The target was malonyl CoA-acyl carrier protein transacylase from Buchnera aphidicola, an enzyme of fatty acid synthesis.

Target sequence: MNLKISMIFPGQGLQKNQKLLHLNKINNIIKKTFEEASEYLNYNIWNLIKKPFNILIKHEYIQPIILTSSISIYRFWKDLGGIDPHLSTGHSLGEYSALICSHSITFSDGLKLIHKREKMMKQCTKKFNMQMKVVIGIKKNIILKIFKKNLLTNKVNISSINSKKQIIISGYKTSIKKVSLECKKIGAKIINLPTNIVSHCFIMKKIKRKFSKQIKKISIKKTKYPVINSISIKKQISKYTIQKSLIKQLFQTVQWKKTMDFIIPKSDLILEMGTNNFLTKLHKNNKNIKFIPMNNLKNINITLNLLKK

Starting minibinder, 71 residues: MFDEEIEELADEGNFKEALKLFKKALKESDDEDAELLFSELYVLYYSDNEDLADEFKDAYEEYEKKRKKKK

Predicted structure:
């Protein structure tokens, strides 16, 4: 039986590095992947994964660690006889992981590009005093009405639509404070994201040209299997379309809900290729599809067994 | 690490033990670390187990009240 599996690659979020250490006890491909990444970065990121997340979230190598985690889990899966997916996609940073696993961008080029991108975004975020927050419990259209009513349409934007009622906003700190207060008045919960980087924000247009120069330096090949862009919901086929989508990702809204609406009906199983299970839990109420976090051996073995039938 | 242990207990259905450990972690954390832990748990469980997410929220709000009174 040919099950159609899809892989989803997480973006920035809480790292569950103990999950990696447990997998590493079974097969040291986890550590070997981090050692390879450390060589490419000329910085030991394996030693960092043991540090508390409150320290790591602000570390300059947090995004390389998240990327390497996903690649290591993918390699662990393949080493145990796992198959390539029918479709793949990534949430924000996770799109780079999807492109690397599909052989479009090398692991080395992807890591170096992400590290450079992170530095540019951090400097931009600090320079313009930007902030990003999660709005939970109210829909996109209500949030947009609040932007308009308060004359803030050009000072804030929606960064990610994770679900109907979980939406990430970003913008100038003072404007985000005002929007947050208005959202709370109508029952929303506002969650602070303790990152020192905003993403998918209009302000990132200011680094567009500099980032474009970095992308043009890397070799980009046709993907081995389709990678769905979470901004446009389109297959990334050519070098040009991949370059364009990665540049636009800096400042355009991540359409995660719409991306998953496209992928779910085309899949029998969806594998979350990261240390956390956030994307799995986000879609728990979808009873038509099984999401499997690939962050532990039990789940990996269950999935391998399903594929043998 | 408190976050991974709390989440493992919660995922196993041990909600009372997860909440007990969360409350312990709040007492042992500075304000920034406490907010980070709460933010993760609420975001993670809101779509999965809203009742549990609300329990974490209620505990964190009680922690915030006590912290403000001491200042």
């Amino acid at each position: 039986m040919n099950l159609k599996i899809s892989m989803i690659f997480p973006g920035q979020g809480l790292q569950k590095n103990q999950k990696l250490l447990h997998l590493n006890k079974i097969n040291n491909i986890i550590k070997k992947t981090f050692e390879e990444a450390s060589e490419y970065l000329n910085y030991n990121i394996w030693n960092l994964i043991k540090k508390p997340f409150n320290i790591l979230i602000k570390h300059e190598y947090i995004q390389p660690i998240i990327l390497t985690s996903s690649i290591s889990i993918y390699r662990f899966w393949k080493d145990l006889g796992g198959i390539d997916p029918h479709l793949s996609t990534g949430h924000s940073l996770g799109e780079y992981s999807a492109l690397i696993c599909s052989h479009s961008i090398t692991f080395s080029d992807g890591l170096k590009l992400i590290h450079k991108r992170e530095k540019m975004m951090k400097q931009c975020t600090k320079k313009f005093n930007m902030q990003m927050k999660v709005v939970i419990g109210i829909k996109k259209n209500i949030i947009l009405k609040i932007f308009k009513k308060n004359l803030l349409t050009n000072k804030v934007n929606i960064s990610s639509i994770n679900s109907k009622k979980q939406i990430i906003i970003s913008g100038y700190k003072t404007s985000i404070k005002k929007v947050s207060l208005e959202c709370k008045k109508i029952g929303a919960k506002i969650i602070n994201l303790p990152t020192n980087i905003v993403s998918h924000c209009f302000i990132m247009k200011k680094i567009k040209r500099k980032f474009s120069k970095q992308i043009k330096k890397i070799s980009i090949k046709k993907t081995k299997y389709p990678v769905i862009n979470s901004i446009s919901i389109k297959k990334q086929i050519s070098k040009y379309t991949i370059q364009k989508s990665l540049i636009k990702q800096l400042f355009q809204t991540v359409q995660w809900k719409k991306t998953m609406d496209f992928i779910i009906p085309k899949s029998d199983l969806i594998l979350e290729m990261g240390t956390n299970n956030f994307l799995t839990k986000l879609h728990k109420n979808n009873k038509n599809i099984k999401f499997i976090p690939m962050n532990n051996l039990k789940n990996i073995n269950i999935t391998l067994n399903l594929l043998k039938k | 690490m408190f976050d991974e242990e709390i989440e493992e207990l919660a995922d196993e259905g041990n909600f009372k033990e997860a909440l007990k450990l969360f409350k312990k972690a709040l007492k042992e954390s500075d304000d920034e670390d406490a907010e980070l832990l709460f933010s993760e748990l609420y975001v993670l469980y809101y779509s999965d187990n809203e009742d549990l997410a609300d329990e974490f929220k209620d505990a964190y709000e009680e922690y915030e009240k006590k912290r403000k009174k001491k200042k």

The site combined hydrophobic residues, including Leu14, Phe53, Ile136, Ile191 and Phe278, with many lysines, among them Lys16, Lys189 and Lys281. The binder met it mainly through its first and third helices. All structures and outcomes here were computed predictions of the interface, not measurements.

## Trial 1: E7K+Y42F+Y45H

Binder Glu7 formed a salt bridge with target Lys16, while Tyr42 lay against the target's Ile136, Lys189 and Ile191, and Tyr45 against its Lys281. Predicted binding was greatly reduced, and no reliable complex emerged. Placing a positive charge beside a lysine may have hurt, though the mutations were not separated.

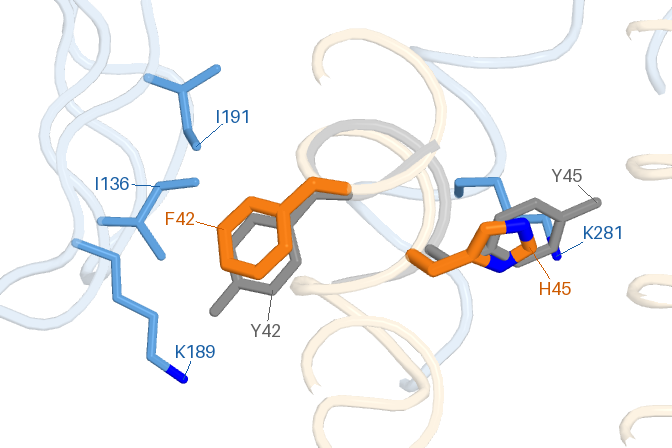
Y42F and Y45H near target Ile136, Lys189, Ile191 and Lys281, with old side chains gray, new ones orange and target residues blue. Throughout, dashed lines are the polar contacts of just the one model drawn; the text goes by what most predictions agree on, which may be fewer bonds.

## Trial 2: E7R+E32R+S39A

Binder Glu7 and Glu32 paired with target Lys16 and Lys58, respectively, and Ser39 grazed target Ile191 and Asn192. Again predicted binding was greatly reduced, and the binder could not be placed with confidence. Both arginines plausibly turned attraction into repulsion.

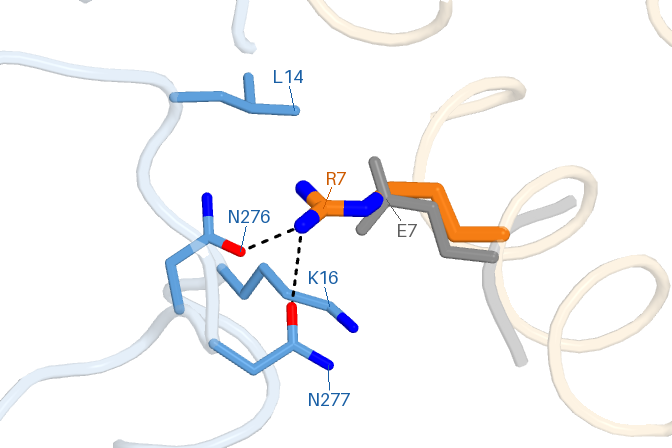
E7R near target Leu14, Lys16, Asn276 and Asn277.

## Trial 3: S39A

Alone, this mutation removed the hydroxyl from a serine that only brushed target Ile191 and Asn192. Predicted binding was reduced. The binder's placement was uncertain, and such faint starting contacts did not explain the loss.

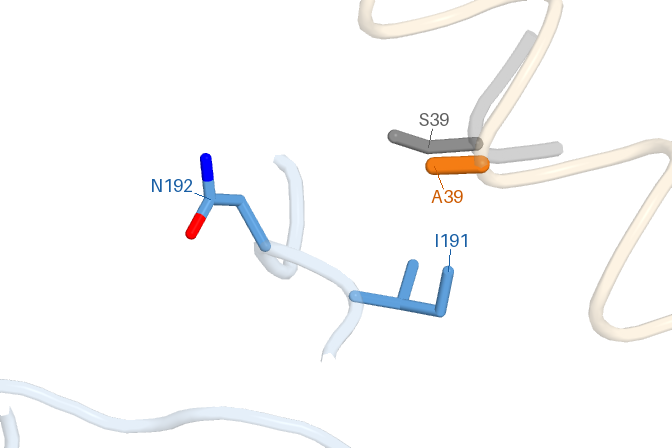
S39A beside target Ile191 and Asn192.

## Trial 4: V43I+S47D

In the binder's third helix, Val43 rested on target Ile191 and Phe278, and Ser47 on target Leu282. The pair greatly improved predicted binding and became the running best.

Ile43 kept its hydrophobic neighbors and added a backbone hydrogen bond to target Gln166. Asp47 stayed against Leu282 and hydrogen-bonded to target Ser163 and Gln166. The larger side chain probably filled space better while the carboxylate reached polar partners, but neither mutation was tried alone.

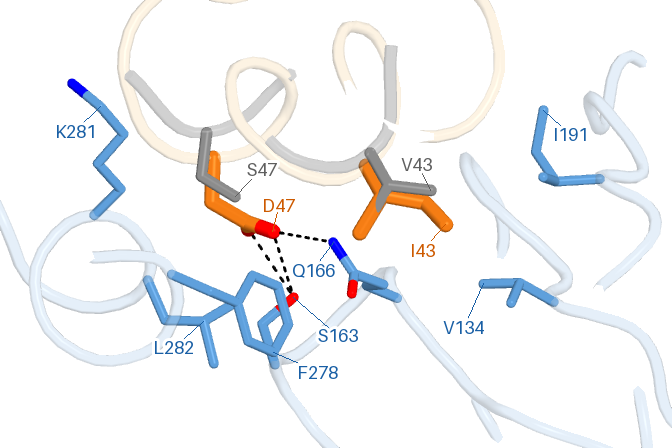
V43I and S47D among target Ser163, Gln166, Ile191, Phe278 and Leu282.

## Trial 5: Y45W+D47L

Binder Tyr45 leaned on target Lys281, and Asp47 held its new hydrogen bonds to target Ser163 and Gln166. Predicted binding was sharply reduced, leaving no dependable model of the complex. Leucine could not have made those side-chain bonds, and tryptophan's bulk may have added to the problem.

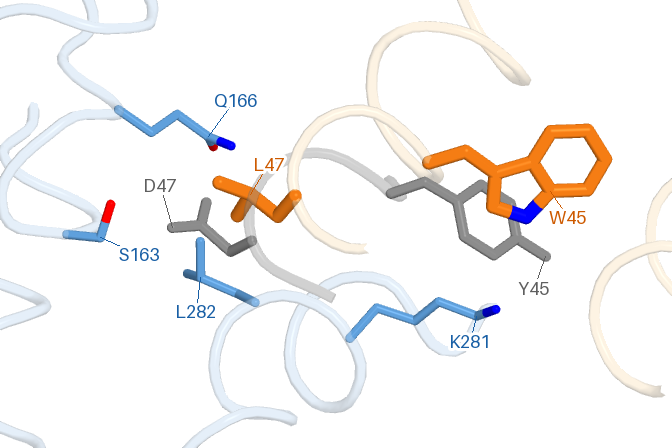
D47L and Y45W near target Ser163, Gln166, Lys281 and Leu282.

## Trial 6: F38N+Y46F+E61Q

Binder Phe38 covered target Lys189 and Ile191, Tyr46 met target Ile136 and Lys165, and Glu61 paired with Lys189. The result was a large reduction in predicted binding, with no trustworthy arrangement. Removing both a ring and a counter-charge around Lys189 was one possible cause.

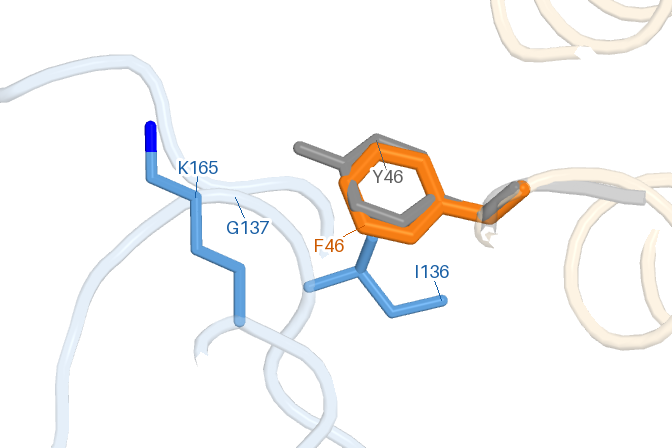
Y46F near target Ile136, Gly137 and Lys165.

## Trial 7: Y42I+Y46F

Both binder tyrosines touched target Ile136, with Tyr42 also reaching Lys189 and Ile191, and Tyr46 reaching Lys165. Predicted binding was reduced. Ile42 retained only Ile191, whereas Phe46 kept its partners and added target Gly137. The shorter reach at position 42 was a likely cost, though the missing hydroxyl at 46 could also have mattered.

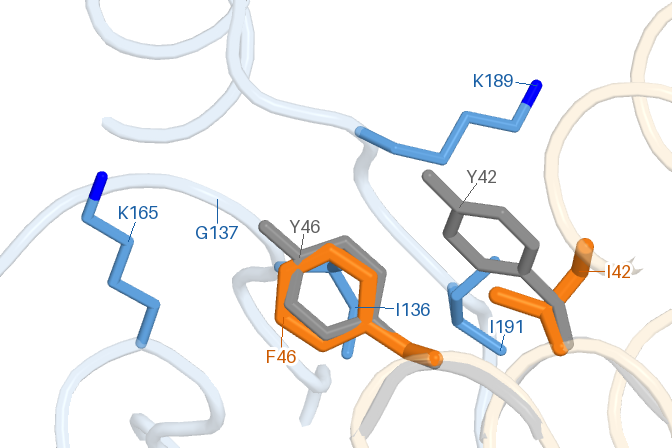
Y42I and Y46F against target Ile136, Gly137, Lys165, Lys189 and Ile191.

## Trial 8: E40M

Binder Glu40 sat against target Leu14, a charge beside a hydrocarbon side chain. Methionine improved predicted binding and joined the running best.

Met40 touched both Leu14 and target Phe53. Elsewhere, binder Met1 reached target Asn54, and Asp3 lost its salt bridge to target Lys16. A flexible, nonpolar side chain probably suited this greasy patch better than a carboxylate, which is costly to strip of water.

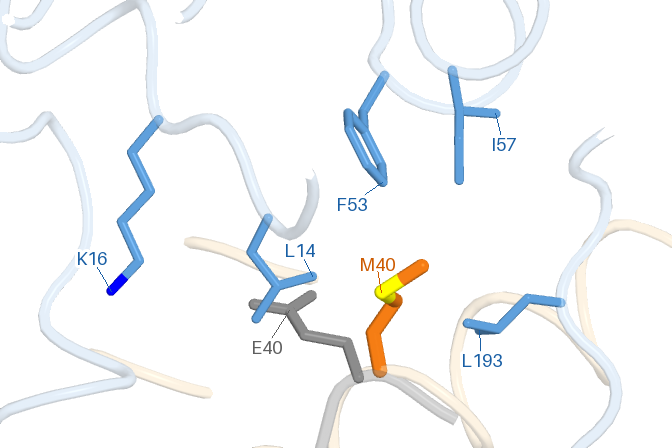
E40M among target Leu14, Lys16, Phe53, Ile57 and Leu193.

## Trial 9: L36I+Y46W+E50P

Binder Leu36 contacted target Asn54 and Pro194, Tyr46 contacted target Ile136 and Lys165, and Glu50 had no consistent partner. Together the mutations greatly reduced predicted binding.

Ile36 exchanged Asn54 for target Phe53, which binder Met40 no longer touched. Trp46 kept the tyrosine's partners, and Pro50 made no lasting contact. Binder Phe38 also lost target Lys189, so the helix may have seated differently.

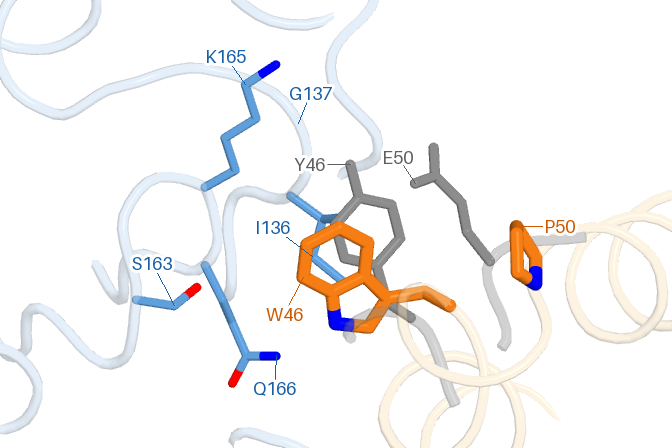
Y46W and E50P with target Ile136, Gly137, Ser163, Lys165 and Gln166.

## Trial 10: Y46W

This trial changed only the binder tyrosine lying against target Ile136 and Lys165. Predicted binding was greatly reduced. Trp46 kept both contacts and added target Gly137, and the first helix gained contacts, although binder Met1 left target Asn54. These changes did not account for the loss; perhaps the larger ring fitted poorly or the hydroxyl was missed.

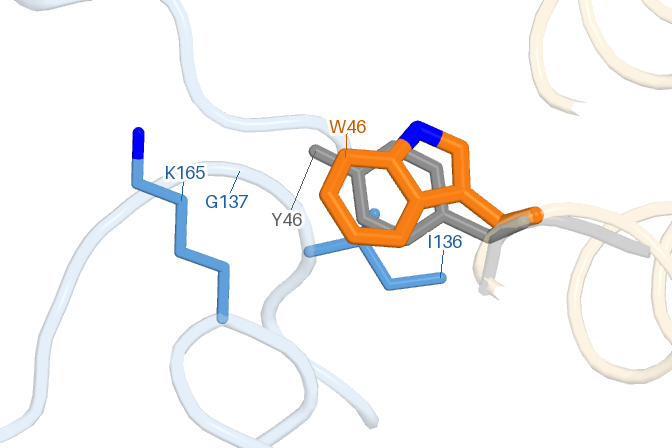
Y46W beside target Ile136, Gly137 and Lys165.

## Trial 11: S39A

The mutation returned in the newer running best, where binder Ser39 still skimmed target Ile191 and Asn192. Once more, predicted binding was reduced. Ala39 lightly touched those residues and target Leu193, while binder Met1 lost target Asn54. The contacts gave no clear reason, but both isolated tests favored serine.

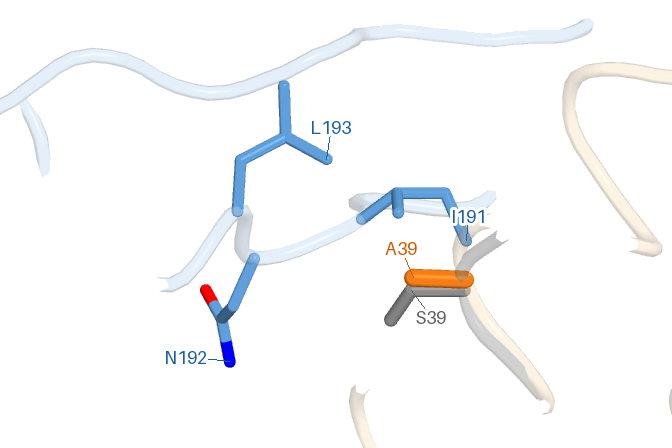
S39A near target Ile191, Asn192 and Leu193.

## Trial 12: F38W+Y42M+D47K

Binder Phe38 and Tyr42 shared target Lys189 and Ile191, and Asp47 bonded to target Ser163 and Gln166. Predicted binding was heavily reduced, and no convincing complex formed. Lysine, like leucine earlier, lacked aspartate's hydrogen-bond acceptors, but the altered aromatic pair may have contributed too.

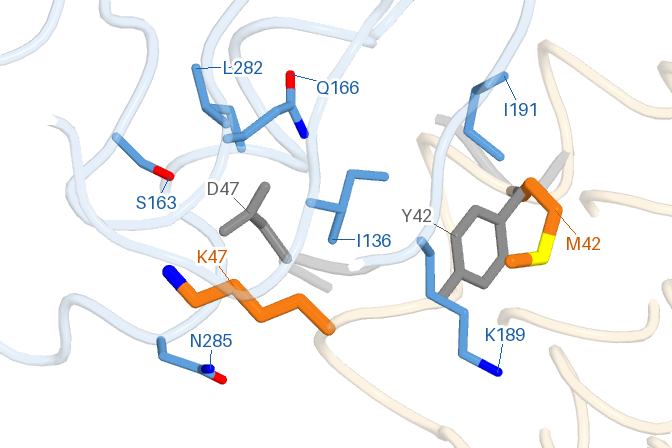
D47K and Y42M near target Ile136, Ser163, Gln166, Lys189 and Ile191.

## Trial 13: D3L+L44M+D48A

Binder Asp3 now lacked a steady partner, Leu44 lay against target Phe278 and Lys281, and Asp48 formed salt bridges with target Lys281 and Lys284. Predicted binding improved, and all three mutations were carried forward.

Leu3 reached target Leu14 and Phe53, and Met44 shifted to Leu14, which binder Met40 gave up. Ala48 still touched both lysines without the salt bridges, while binder Glu7 and Glu8 gained bridges to target Lys281 and Lys19, respectively. Better hydrophobic coverage and new charge pairs may together have outweighed the losses.

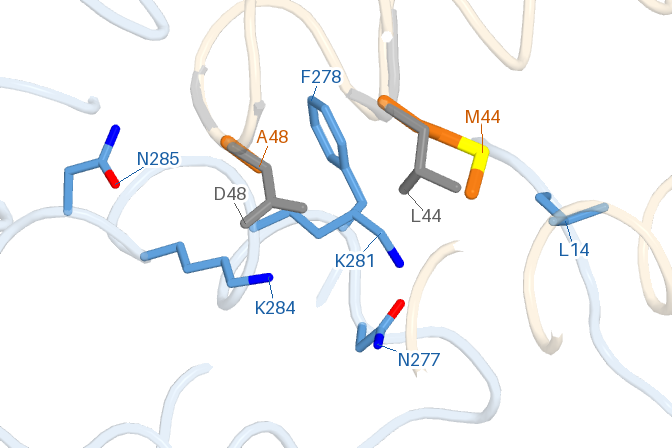
D48A and L44M near target Leu14, Phe278, Lys281 and Lys284.

## Trial 14: E8D

Binder Glu8 paired with target Lys19. Shortening it left predicted binding essentially unchanged, and the running best stood. Asp8 bridged to target Lys16 as well as Lys19, suggesting that either acid could serve these flexible lysines.

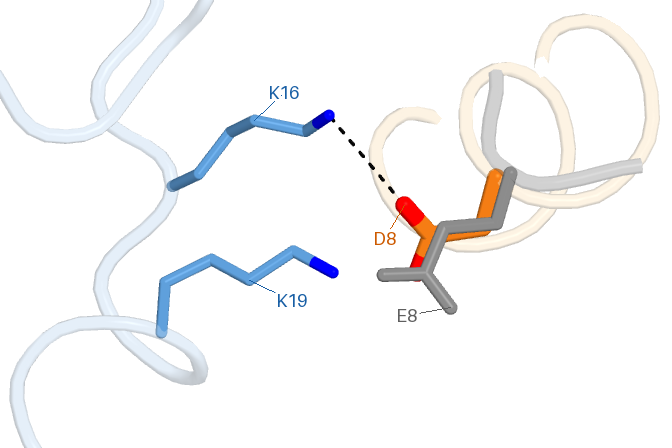
E8D with target Lys16 and Lys19.

## Trial 15: L36I+Y46W+K57M

Binder Leu36 touched target Phe53, Asn54 and Pro194, Tyr46 touched target Ile136 and Lys165, and Lys57 only just reached target Lys189. This combination reduced predicted binding.

Ile36 lost Asn54, and Trp46 added target Gln166. Met57 settled against Lys189, but binder Phe38 and Glu61 lost their hold on that lysine. Tryptophan was a likely contributor, having been unfavorable alone.

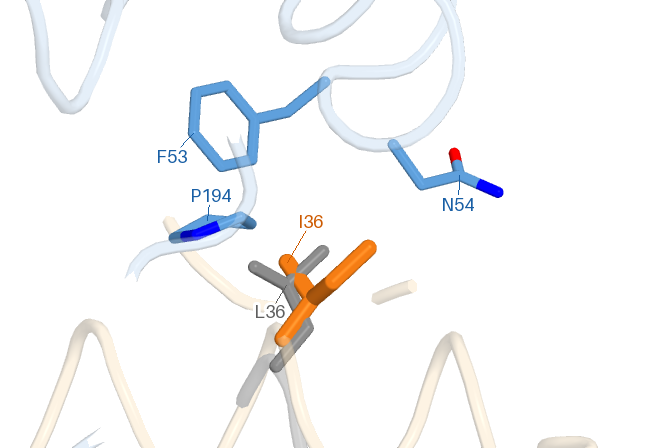
L36I beside target Phe53, Asn54 and Pro194.

## Trial 16: E4Y+E7S+M44Y

Binder Glu4 touched target Lys16, Glu7 bridged to target Lys16 and Lys281, and Met44 touched target Leu14. Predicted binding was about unchanged, so the mutations were not kept.

Tyr4 added target Gln18, and Ser7 hydrogen-bonded to Lys16. Tyr44 spread from Leu14 across to target Phe278 and Lys281, hydrogen-bonding to target Asn277. These gains may have offset the lost salt bridges and binder Asp47's lost backbone bond to target Asn285.

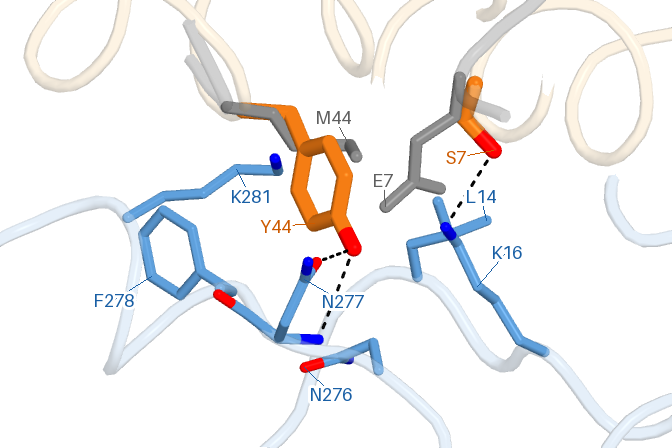
M44Y and E7S among target Leu14, Lys16, Asn276, Asn277, Phe278 and Lys281.

## What the predictions favored

The overall best came from trial 13 and carried D3L+E40M+V43I+L44M+S47D+D48A. Its interface was confidently modelled, and predicted binding was greatly improved over the start.

Final sequence: MFLEEIEELADEGNFKEALKLFKKALKESDDEDAELLFSMLYIMYYDANEDLADEFKDAYEEYEKKRKKKK

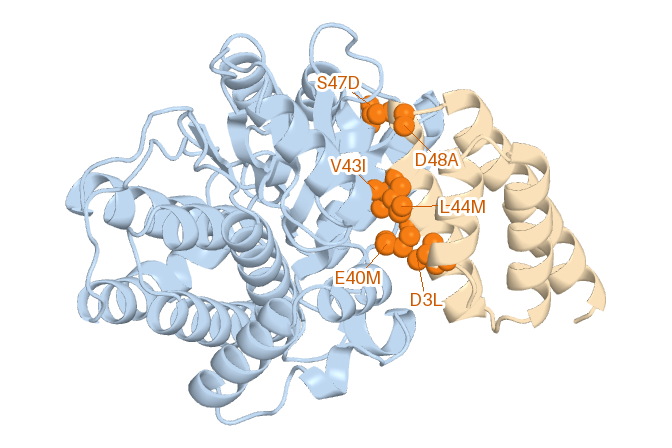
The whole final complex, with the target pale blue, the binder pale orange and side chains that differ from the start as orange spheres.

The predictions favored a nonpolar face on the binder's third helix, helped by the first: Leu3, Leu36, Met40 and Met44 around target Leu14 and Phe53, and Ile43 against target Ile191 and Phe278. The best design also kept aromatic Phe38, Tyr42 and Tyr46 over the patch spanning target Ile136 and Ile191, with Tyr45 against target Lys281. At binder position 47, the models favored aspartate, able to accept hydrogen bonds from target Ser163 and Gln166.

Binder acids at 7, 8, 11, 32 and 61 complemented the target's lysines, although the acids at 7 and 48 could be given up alongside other changes. The clearest mutations to avoid were Y46W and S39A, each of which reduced predicted binding alone. Positive charges at binder positions 7, 32 and 47, leucine at 47, and replacements of the rings at 38, 42 and 45 were also disfavored, though only ever tested in combination.